# Reading an antibody interface with PqqD

The starting design is an antibody Fv that sits against PqqD, a pyrroloquinoline quinone biosynthesis protein from the Terrabacteria group, mainly through CDR-H1. Every structure and outcome here is computed, and none is measured.

Target: MGWTRSSTPRLARGVRLRWDPGRGRHLLLLPERVVVLNETAGAILELCDGERPVSDVVREMEARYGARGIESDVLEFLERMNEEGWIT

Starting design: VH: QVQLQESGPGLVKPSETLSLTCTVSGYSVDVFITLNWIRQPFGKGLEWMGYIKTSGSTNFNPSLKNRVTISRDTSKNQFSLKLSSVTAADTAVYYCARAELNGYFAYWGQGTTVTVSS VL: DIQMTQSPSSLSASVGDRVTITCRASQDISGYLNWYQQKPGKAPKLLIYYASTLQSGVPSRFSGSGSGTDYTFTISSLQPEDIATYFCQQYYSLPYTFGGGTKLEIK

In silico complex, binder last:
């Protein structure tokens, strides 16, 4: 929907990311509820600092996890998070 | 913790369709998830059969010659395998598996044996 | 399809021995290779991904190395619980393919 390699995503106002050692997962803290994230969703959202372009997020994830060809999956994930109102 | 469990009939007659279901449990927002079927004939190596992505996109091993269908029922946290026109060569242990980040399989079901016999 | 040729097909060793298993790809797979352990009657367990990175919770006696077409899996000091069949698997391209396996036994 409008997300590109050059976009600089950040968590929306009122949304927080927290590590939960008891679950071994990141949690997305929303005003009304908590969402449990899988490892890679948490890692992507940690990189969403409003300054880092998506292309750098992709490069970091590929390096960290030994992955290739994940740009479209990252853009799709960010579109989902934006549709929920969790990133801008 | 993510857990997978296969279910379905253990005996299928030749020329019929093998049908299996995998139930996925655990907490997560899904990213980079492929839900896979992998089989292992007795005493032999592993064969990747195909996957389905969160988006519903699928990809199948060409060696299975369009006999494979993989589908997902997100309301039940399940995904399914159908393998048509089975023969004795399709007798194997069938695993469902979840991969993150392009195909390293960190989560496996315990496997289910399917025998193709008259 | 990328063929994965694994050797040896079986191996017998003593507790404490260094064990080495090799895997050769039919083309360059640029380190996109995993190693799995499979005990009888159980599903495979991921030990190493991206040629050399240990999966969380895997003992440090397991290691992997290699590049291009040639990859090596090593157990530095064999333990009794390491009896299993070991498989390599490439994820460079679809279809994903596995090596034929190496059955490891204790003398």
């Amino acid at each position: 929907m409008g997300w590109t390699r050059s976009s600089t995503p950040r968590l929306a106002r009122g949304v927080r990311l927290r590590w939960d050692p008891g679950r071994g997962r990141h949690l997305l803290l929303l005003p009304e509820r908590v969402v449990v994230l899988n490892e890679t969703a948490g890692a992507i959202l940690e990189l969403c600092d409003g300054e880092r372009p998506v292309s750098d997020v992709v490069r970091e994830m590929e390096a960290r996890y030994g992955a290739r060809g994940i740009e479209s999956d990252v853009l799709e994930f960010l579109e989902r998070m934006n549709e929920e109102g969790w990133i801008t | 913790q993510v857990q997978l469990q296969e279910s379905g009939p253990g005996l299928v007659k030749p020329s019929e369709t093998l049908s299996l279901t995998c139930t996925v449990s655990g907490y997560s927002v899904d990213v980079f998830i492929t839900l896979n079927w992998i089989r292992q004939p007795f005493g032999k190596g592993l064969e990747w059969m195909g996957y389905i992505k969160t988006s519903g996109s699928t990809n199948f091993n060409p060696s299975l010659k369009n006999r494979v269908t993989i589908s997902r029922d997100t309301s039940k946290n399940q995904f399914s395998l159908k393998l048509s026109s089975v023969t004795a060569a399709d007798t194997a242990v069938y695993y469902c598996a979840r991969a993150e980040l392009n195909g390293y399989f960190a989560y496996w079901g315990q496997g289910t044996t399917v025998t193709v016999s008259s | 399809d990328i063929q994965m040729t694994q050797s040896p097909s079986s191996l017998s060793a003593s507790v404490g021995d260094r064990v080495t298993i090799t895997c050769r790809a039919s083309q360059d797979i640029s380190g996109y290779l995993n190693w799995y352990q499979q005990k009888p009657g159980k599903a495979p367990k991921l030990l190493i991904y991206y040629a050399s990175t240990l999966q969380s919770g895997v003992p440090s006696r397991f290691s992997g190395s290699g590049s291009g077409t040639d990859y090596t899996f090593t157990i530095s000091s064999l333990q009794p619980e390491d009896i299993a069949t070991y498989f390599c698997q490439q994820y460079y391209s679809l279809p994903y393919t596995f090596g034929g396996g190496t059955k490891l036994e204790i003398k």

H: and L: mark the binder's heavy and light chains, and unprefixed residues belong to the target. Numbering is sequential along each chain.

H:Val29 rests on Val35, Leu37 and Met81, while H:Val31 and H:Phe32 lie against the target's helices. H:Lys53 pairs with Asp73, H:Leu101 meets Thr40 and Tyr65, and light-chain tyrosines line the Gly66–Arg68 loop.

## Variant 1

In CDR-H1, H:Val31 touches Ala41, Ile44 and Phe77, while H:Thr34 has no stable contact. What do H:Val31→Ala and H:Thr34→His do?

Result: Predicted affinity rises, and this becomes the running best. Alanine loses Ile44 but packs against Thr40, histidine hydrogen-bonds to Asp73, and H:Lys53 adds a salt bridge to Glu76. The added polar contacts may explain the gain, though neither substitution is tested alone.

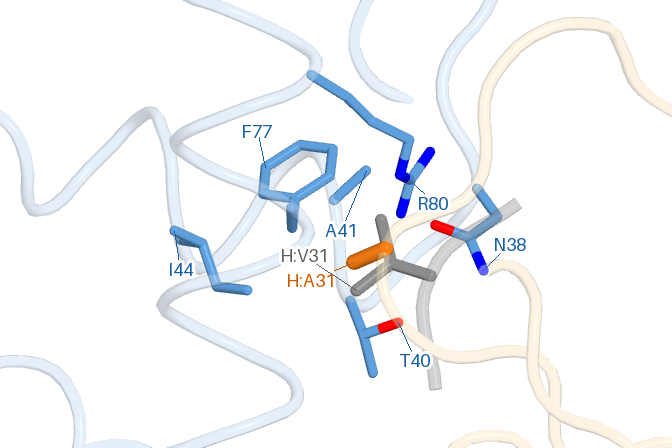
H:Val31→Ala near Ala41, Ile44 and Phe77, with the old side chain gray, the new orange and target residues blue. Throughout, dashed lines are the polar contacts of just the one model drawn; the description keeps to bonds found in a majority of the models.

## Variant 2

H:Asp30 contacts Asn38 and Arg80, and L:Tyr32 in CDR-L1 covers Gly66, Ala67 and Arg68. How do H:Asp30→Asn and L:Tyr32→Lys fare?

Result: The variant ranks worse. Asparagine keeps both contacts, but lysine only grazes the loop, and the H:Lys53–Glu76 bridge disappears. Losing the ring's broad surface is a plausible cause.

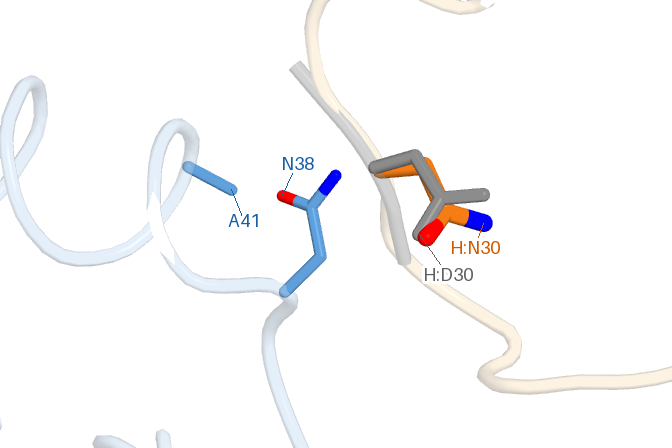
H:Asp30→Asn beside Asn38 and Ala41.

## Variant 3

What if that loop-covering tyrosine changes through L:Tyr32→Asn, alongside H:Tyr107→Phe at a CDR-H3 position that brushes Arg25?

Result: The pair is predicted to impair binding. Phenylalanine has no lasting contact, asparagine hydrogen-bonds to the Gly66 backbone, and the Glu76 bridge is lost again. A hydrogen bond seems a poor replacement for aromatic packing here.

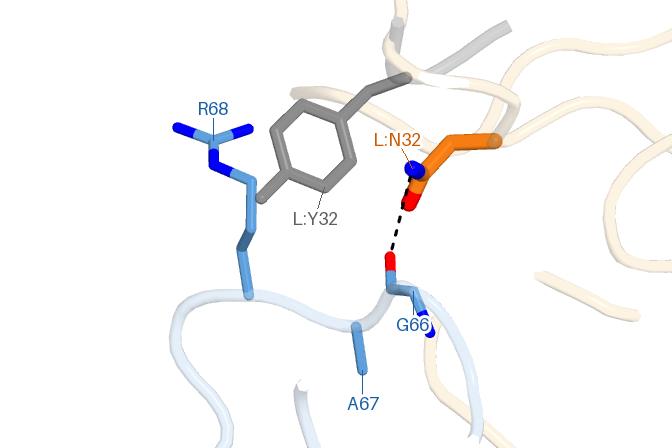
L:Tyr32→Asn beside Gly66, Ala67 and Arg68.

## Variant 4

H:Phe32 lies against Thr40, Ile44, Ile70, Asp73 and Val74. H:Ser55 in CDR-H2 skims Glu76, and H:Tyr27 has no regular partner. What follows from H:Tyr27→Gln, H:Phe32→His and H:Ser55→His?

Result: Predicted affinity falls. H:Gln27 stays unengaged, and H:His55 meets Glu76 and Arg80. H:His32 hydrogen-bonds to Asp73 but loses Thr40, Ile44 and Val74, suggesting that this patch prefers a nonpolar side chain.

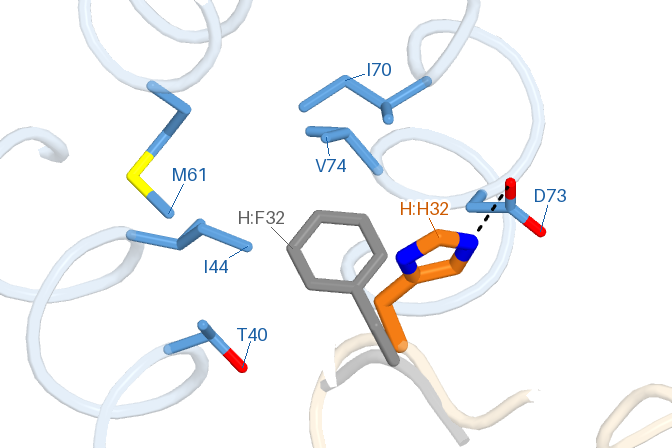
H:Phe32→His among Thr40, Ile44, Ile70, Asp73 and Val74.

## Variant 5

L:Tyr50 in CDR-L2 rests on Gly66, and L:Tyr91 in CDR-L3 hydrogen-bonds to that residue's backbone. Do L:Tyr50→His and L:Tyr91→Phe matter?

Result: They are predicted to destabilize the complex. Histidine retains the packing, but phenylalanine, lacking a hydroxyl, loses the hydrogen bond, which is the likelier cost.

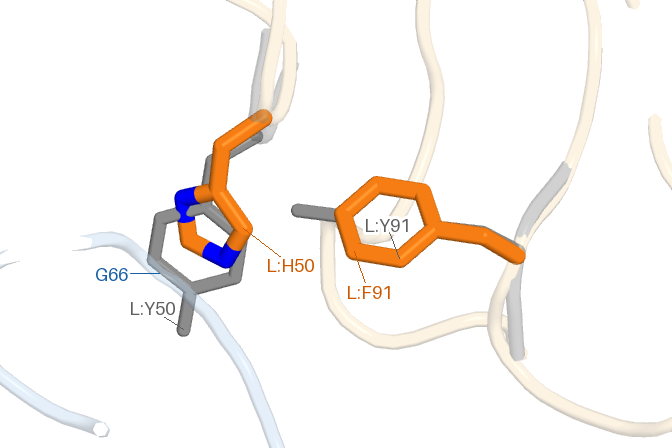
L:Tyr50→His and L:Tyr91→Phe around Gly66.

## Variant 6

H:Lys53 bridges Asp73 and Glu76. In CDR-H3, H:Leu101 touches Thr40 and Tyr65, and H:Asn102 bonds to the Arg68 backbone. What happens with H:Lys53→Arg, H:Leu101→Arg and H:Asn102→Arg?

Result: This ranks far worse. H:Arg101 pairs with Glu39 and both other arginines with Asp73, but the Glu76 bridge and leucine's Thr40 contact go. Crowding bulky, strongly hydrated charges may cost more than their salt bridges return.

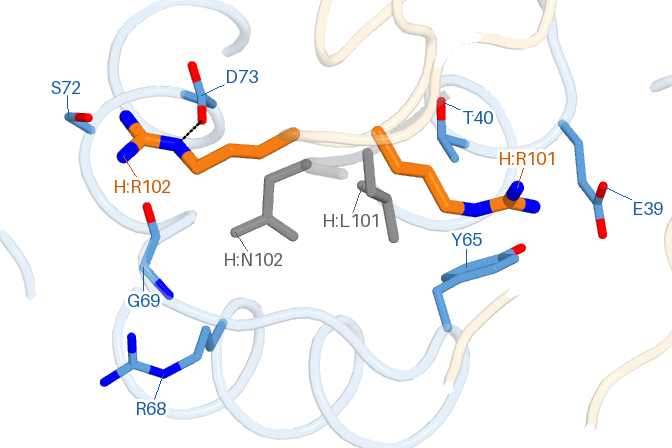
H:Asn102→Arg and H:Leu101→Arg with Glu39, Tyr65 and Asp73.

## Variant 7

H:Ala31 nestles against Thr40, Ala41 and Phe77, with backbone hydrogen bonds to Asn38 and Arg80. L:Tyr92 holds Arg68. How does the design respond to H:Ala31→Asp and L:Tyr92→Trp?

Result: Predicted affinity falls sharply. Tryptophan preserves the Arg68 contacts, but aspartate keeps only Phe77, and H:Val29 loses backbone bonds to Val36 and Asn38. A carboxylate in this snug site probably unsettles CDR-H1.

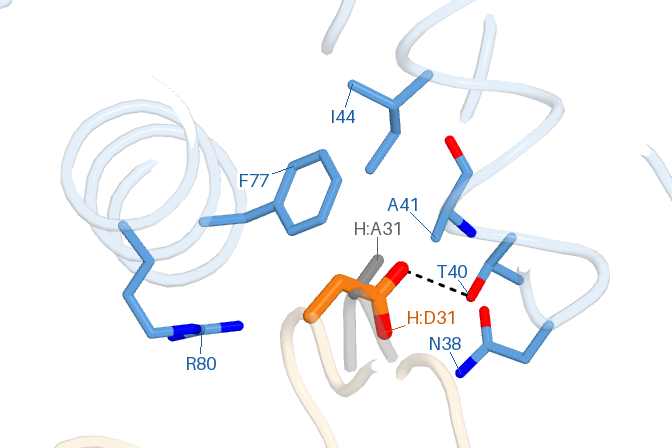
H:Ala31→Asp near Asn38, Thr40, Ala41 and Phe77.

## Variant 8

H:Glu100 hydrogen-bonds to Asn38, and the framework residue L:Tyr49 just reaches Tyr65. What comes of H:Glu100→Arg and L:Tyr49→Phe?

Result: The pair is predicted to be neutral and is not kept. Arginine forms a salt bridge with Glu39, and phenylalanine settles against Tyr65. One polar contact apparently replaces another of similar worth.

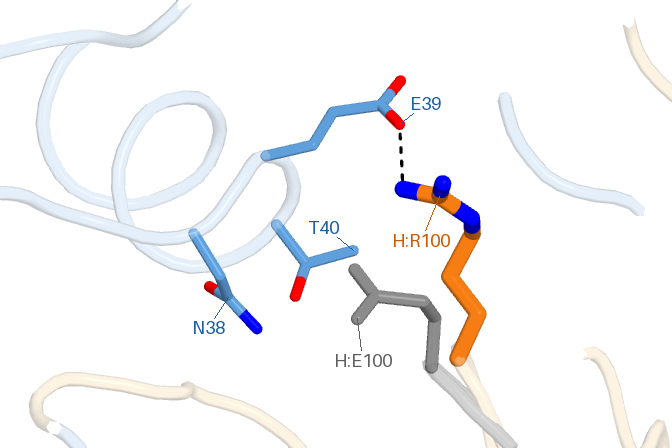
H:Glu100→Arg beside Asn38, Glu39 and Thr40.

## Variant 9

H:Phe32 still occupies the patch around Ile44, and H:Asn102 still bonds to the Arg68 backbone. Where do H:Phe32→Leu and H:Asn102→Thr lead?

Result: They are predicted to improve binding, and both join the running best. Leucine keeps all of phenylalanine's partners except Ile70, while threonine lightly touches Arg68, Ile70 and Asp73. H:Ala31 gains a backbone bond to Thr40 and H:His34 packs against Asp73, so the smaller residues may let CDR-H1 seat more closely.

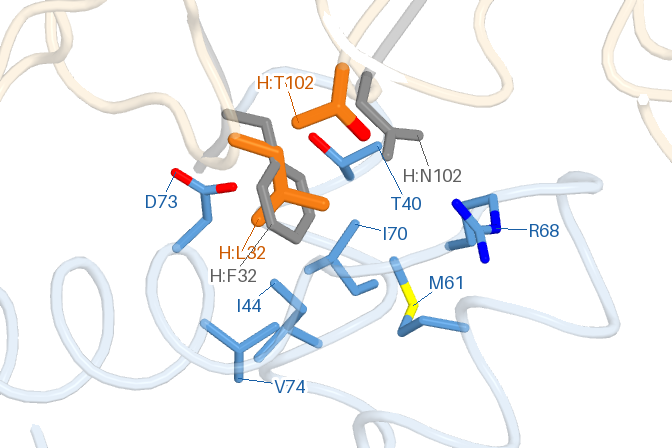
H:Phe32→Leu and H:Asn102→Thr with Ile44, Arg68, Ile70 and Asp73.

## Variant 10

H:Thr54 in CDR-H2 leans on Arg80, and L:Tyr49 grazes Tyr65. What about H:Thr54→Ala with L:Tyr49→His?

Result: The variant ranks about the same, so the running best stands. Alanine scarcely reaches Arg80, and histidine still only grazes Tyr65. Both contacts appear peripheral.

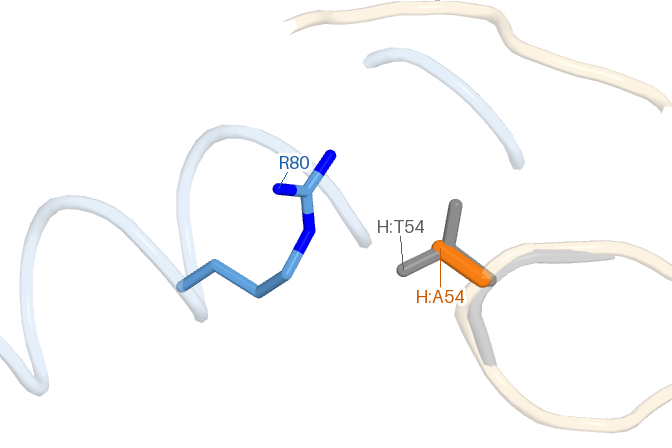
H:Thr54→Ala next to Arg80.

## Variant 11

H:Ala31 touches Ala41 and Phe77 and makes backbone bonds to Asn38 and Thr40. H:Leu32 meets Thr40, Ile44, Asp73 and Val74. What if H:Ala31→Val and H:Leu32→Phe restore the original residues?

Result: The reversal is predicted to be deleterious. Valine reaches Ile44 and phenylalanine Ile70, but both backbone bonds vanish, and H:Val29 loses Asn38, Met81 and Trp86. Extra bulk may push the loop out of position.

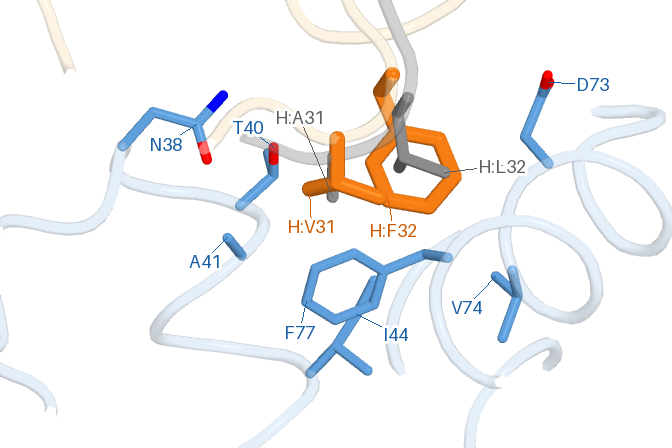
H:Leu32→Phe and H:Ala31→Val among Thr40, Ile44, Val74 and Phe77.

## Variant 12

L:Ser30 in CDR-L1, and L:Leu94 and L:Tyr96 in CDR-L3, make no sustained target contact. What is the effect of L:Ser30→Gly, L:Leu94→Ala and L:Tyr96→Trp?

Result: The trio is predicted to stabilize the complex and is carried forward. None of the new residues engages the target, and H:Val29 loses its backbone bond to Asn38. The contacts do not explain this gain.

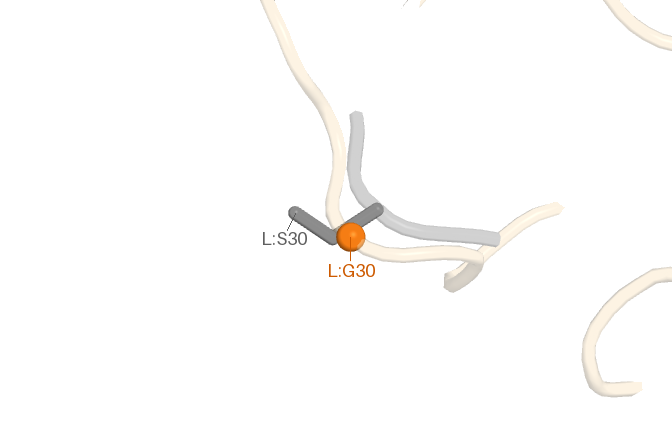
L:Ser30→Gly, with no target residue near enough to draw.

## Variant 13

H:Leu32 sits against Ile44 and Val74, H:Thr54 touches Arg80, and L:Tyr91 bonds to Gly66. How do H:Leu32→Phe, H:Thr54→Glu and L:Tyr91→Leu compare?

Result: Together they rank far worse. Phenylalanine trades Val74 for Ile70, glutamate hardly touches Arg80, and leucine loses the Gly66 bond. Hydrogen bonds to Thr40, Ser72 and Glu76 also go, so the cost is probably spread across several sites.

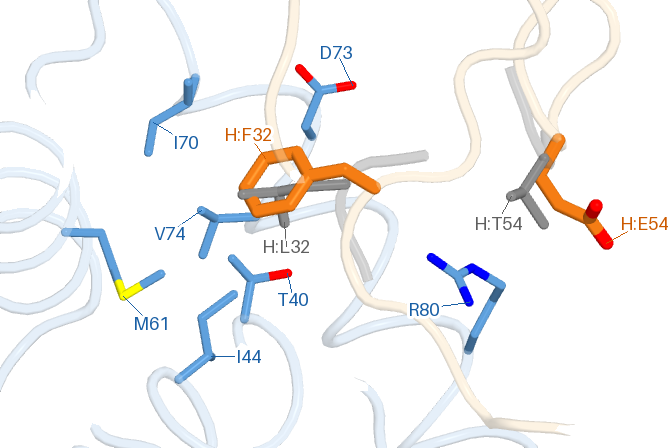
H:Leu32→Phe and H:Thr54→Glu with Ile70, Val74 and Arg80.

## Variant 14

H:Ala31 fits against Thr40, Ala41 and Phe77, while H:His34 both packs against and hydrogen-bonds to Asp73. What do H:Ala31→Val and H:His34→Gln bring?

Result: They are predicted to impair binding severely. Valine keeps alanine's contacts and adds Ile44, but glutamine leaves Asp73, and H:Lys53 loses Ser72 and Glu76. Histidine may organize this polar cluster, although valine's bulk could also contribute.

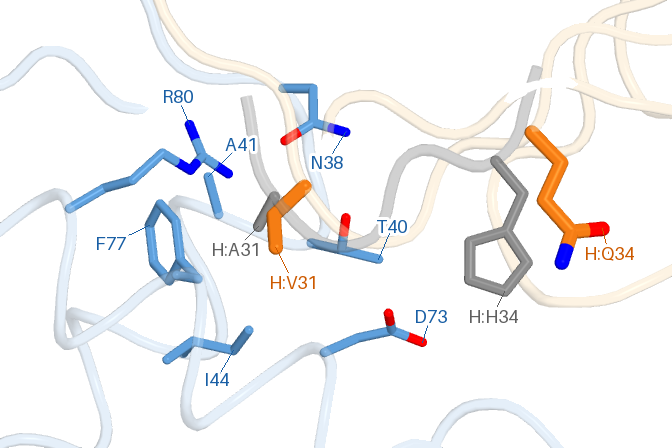
H:Ala31→Val and H:His34→Gln with Ala41, Ile44, Asp73 and Phe77.

## Variant 15

H:Asp30 touches Asn38 and makes a backbone bond to Arg80, H:Thr54 also meets Arg80, and L:Tyr50 covers Gly66. What should we expect from H:Asp30→Glu, H:Thr54→Asp and L:Tyr50→Met?

Result: Predicted affinity falls. Glutamate keeps Asn38 and methionine keeps Gly66, but the Arg80 bond disappears and aspartate only skims that arginine. A looser hold on Arg80 may be responsible.

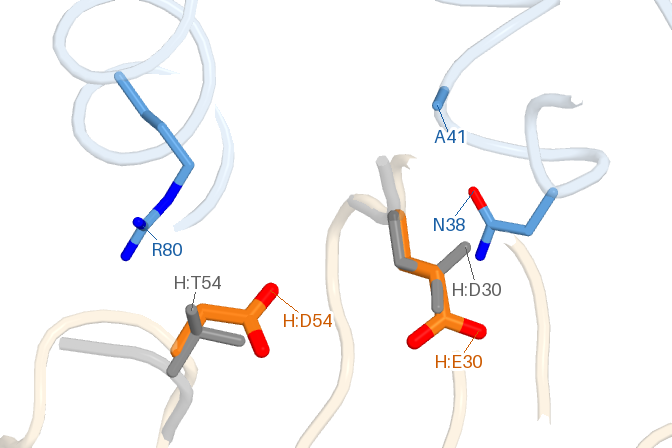
H:Asp30→Glu and H:Thr54→Asp near Asn38, Ala41 and Arg80.

## Variant 16

H:Ile33 in CDR-H1 brushes Asn38, and H:Ser57 in CDR-H2 brushes Glu76. How do H:Ile33→Leu and H:Ser57→Tyr turn out?

Result: The variant ranks worse. Neither new residue holds a contact, and H:Lys53 loses Ser72, while CDR-H1 gains backbone bonds to Val36 and Asn38. These mixed changes offer no clear explanation.

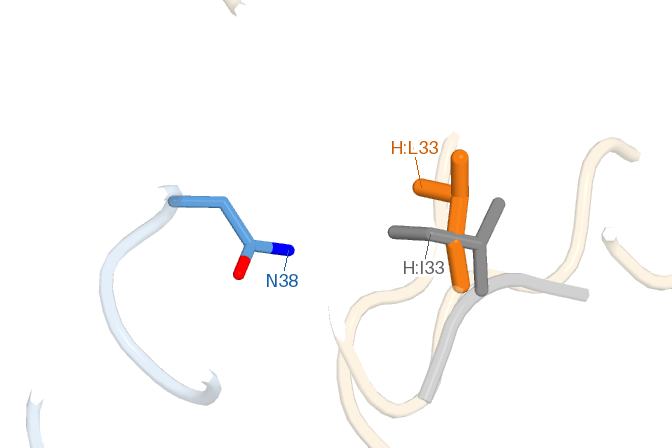
H:Ile33→Leu near Asn38.

## What this target wants

Variant 12 is the overall best, ranking far better than the start with a confidently predicted interface. It carries H:Val31→Ala, H:Phe32→Leu, H:Thr34→His, H:Asn102→Thr, L:Ser30→Gly, L:Leu94→Ala and L:Tyr96→Trp.

Final design: VH: QVQLQESGPGLVKPSETLSLTCTVSGYSVDALIHLNWIRQPFGKGLEWMGYIKTSGSTNFNPSLKNRVTISRDTSKNQFSLKLSSVTAADTAVYYCARAELTGYFAYWGQGTTVTVSS VL: DIQMTQSPSSLSASVGDRVTITCRASQDIGGYLNWYQQKPGKAPKLLIYYASTLQSGVPSRFSGSGSGTDYTFTISSLQPEDIATYFCQQYYSAPWTFGGGTKLEIK

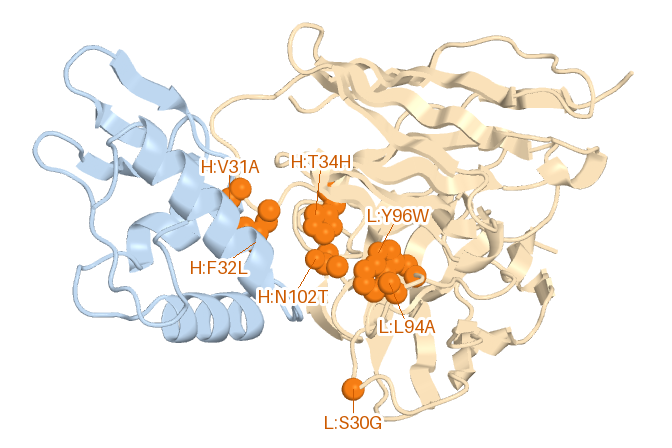
The final complex, with the target pale blue, the binder pale orange and changed side chains as orange spheres.

Because substitutions always come in groups, preferences at single positions remain inferences. The predictions favor a compact, nonpolar CDR-H1 core: H:Val29 against Leu37 and Met81, a small H:Ala31 against Ala41 and Phe77, and an aliphatic H:Leu32 against Ile44 and Val74. Beside it, they favor H:His34 as a hydrogen-bond partner for Asp73 and a positive H:Lys53 bridging Asp73 and Glu76. Around the Gly66 loop, they favor nonpolar H:Leu101, the ring of L:Tyr32 and the hydroxyl of L:Tyr91.

They disfavor charge or added bulk in place of H:Ala31, rings in place of H:Leu32, clustered arginines and removal of the loop-facing tyrosines. Acids replacing H:Thr54 gain no salt bridge to Arg80 and appear only in variants that rank worse.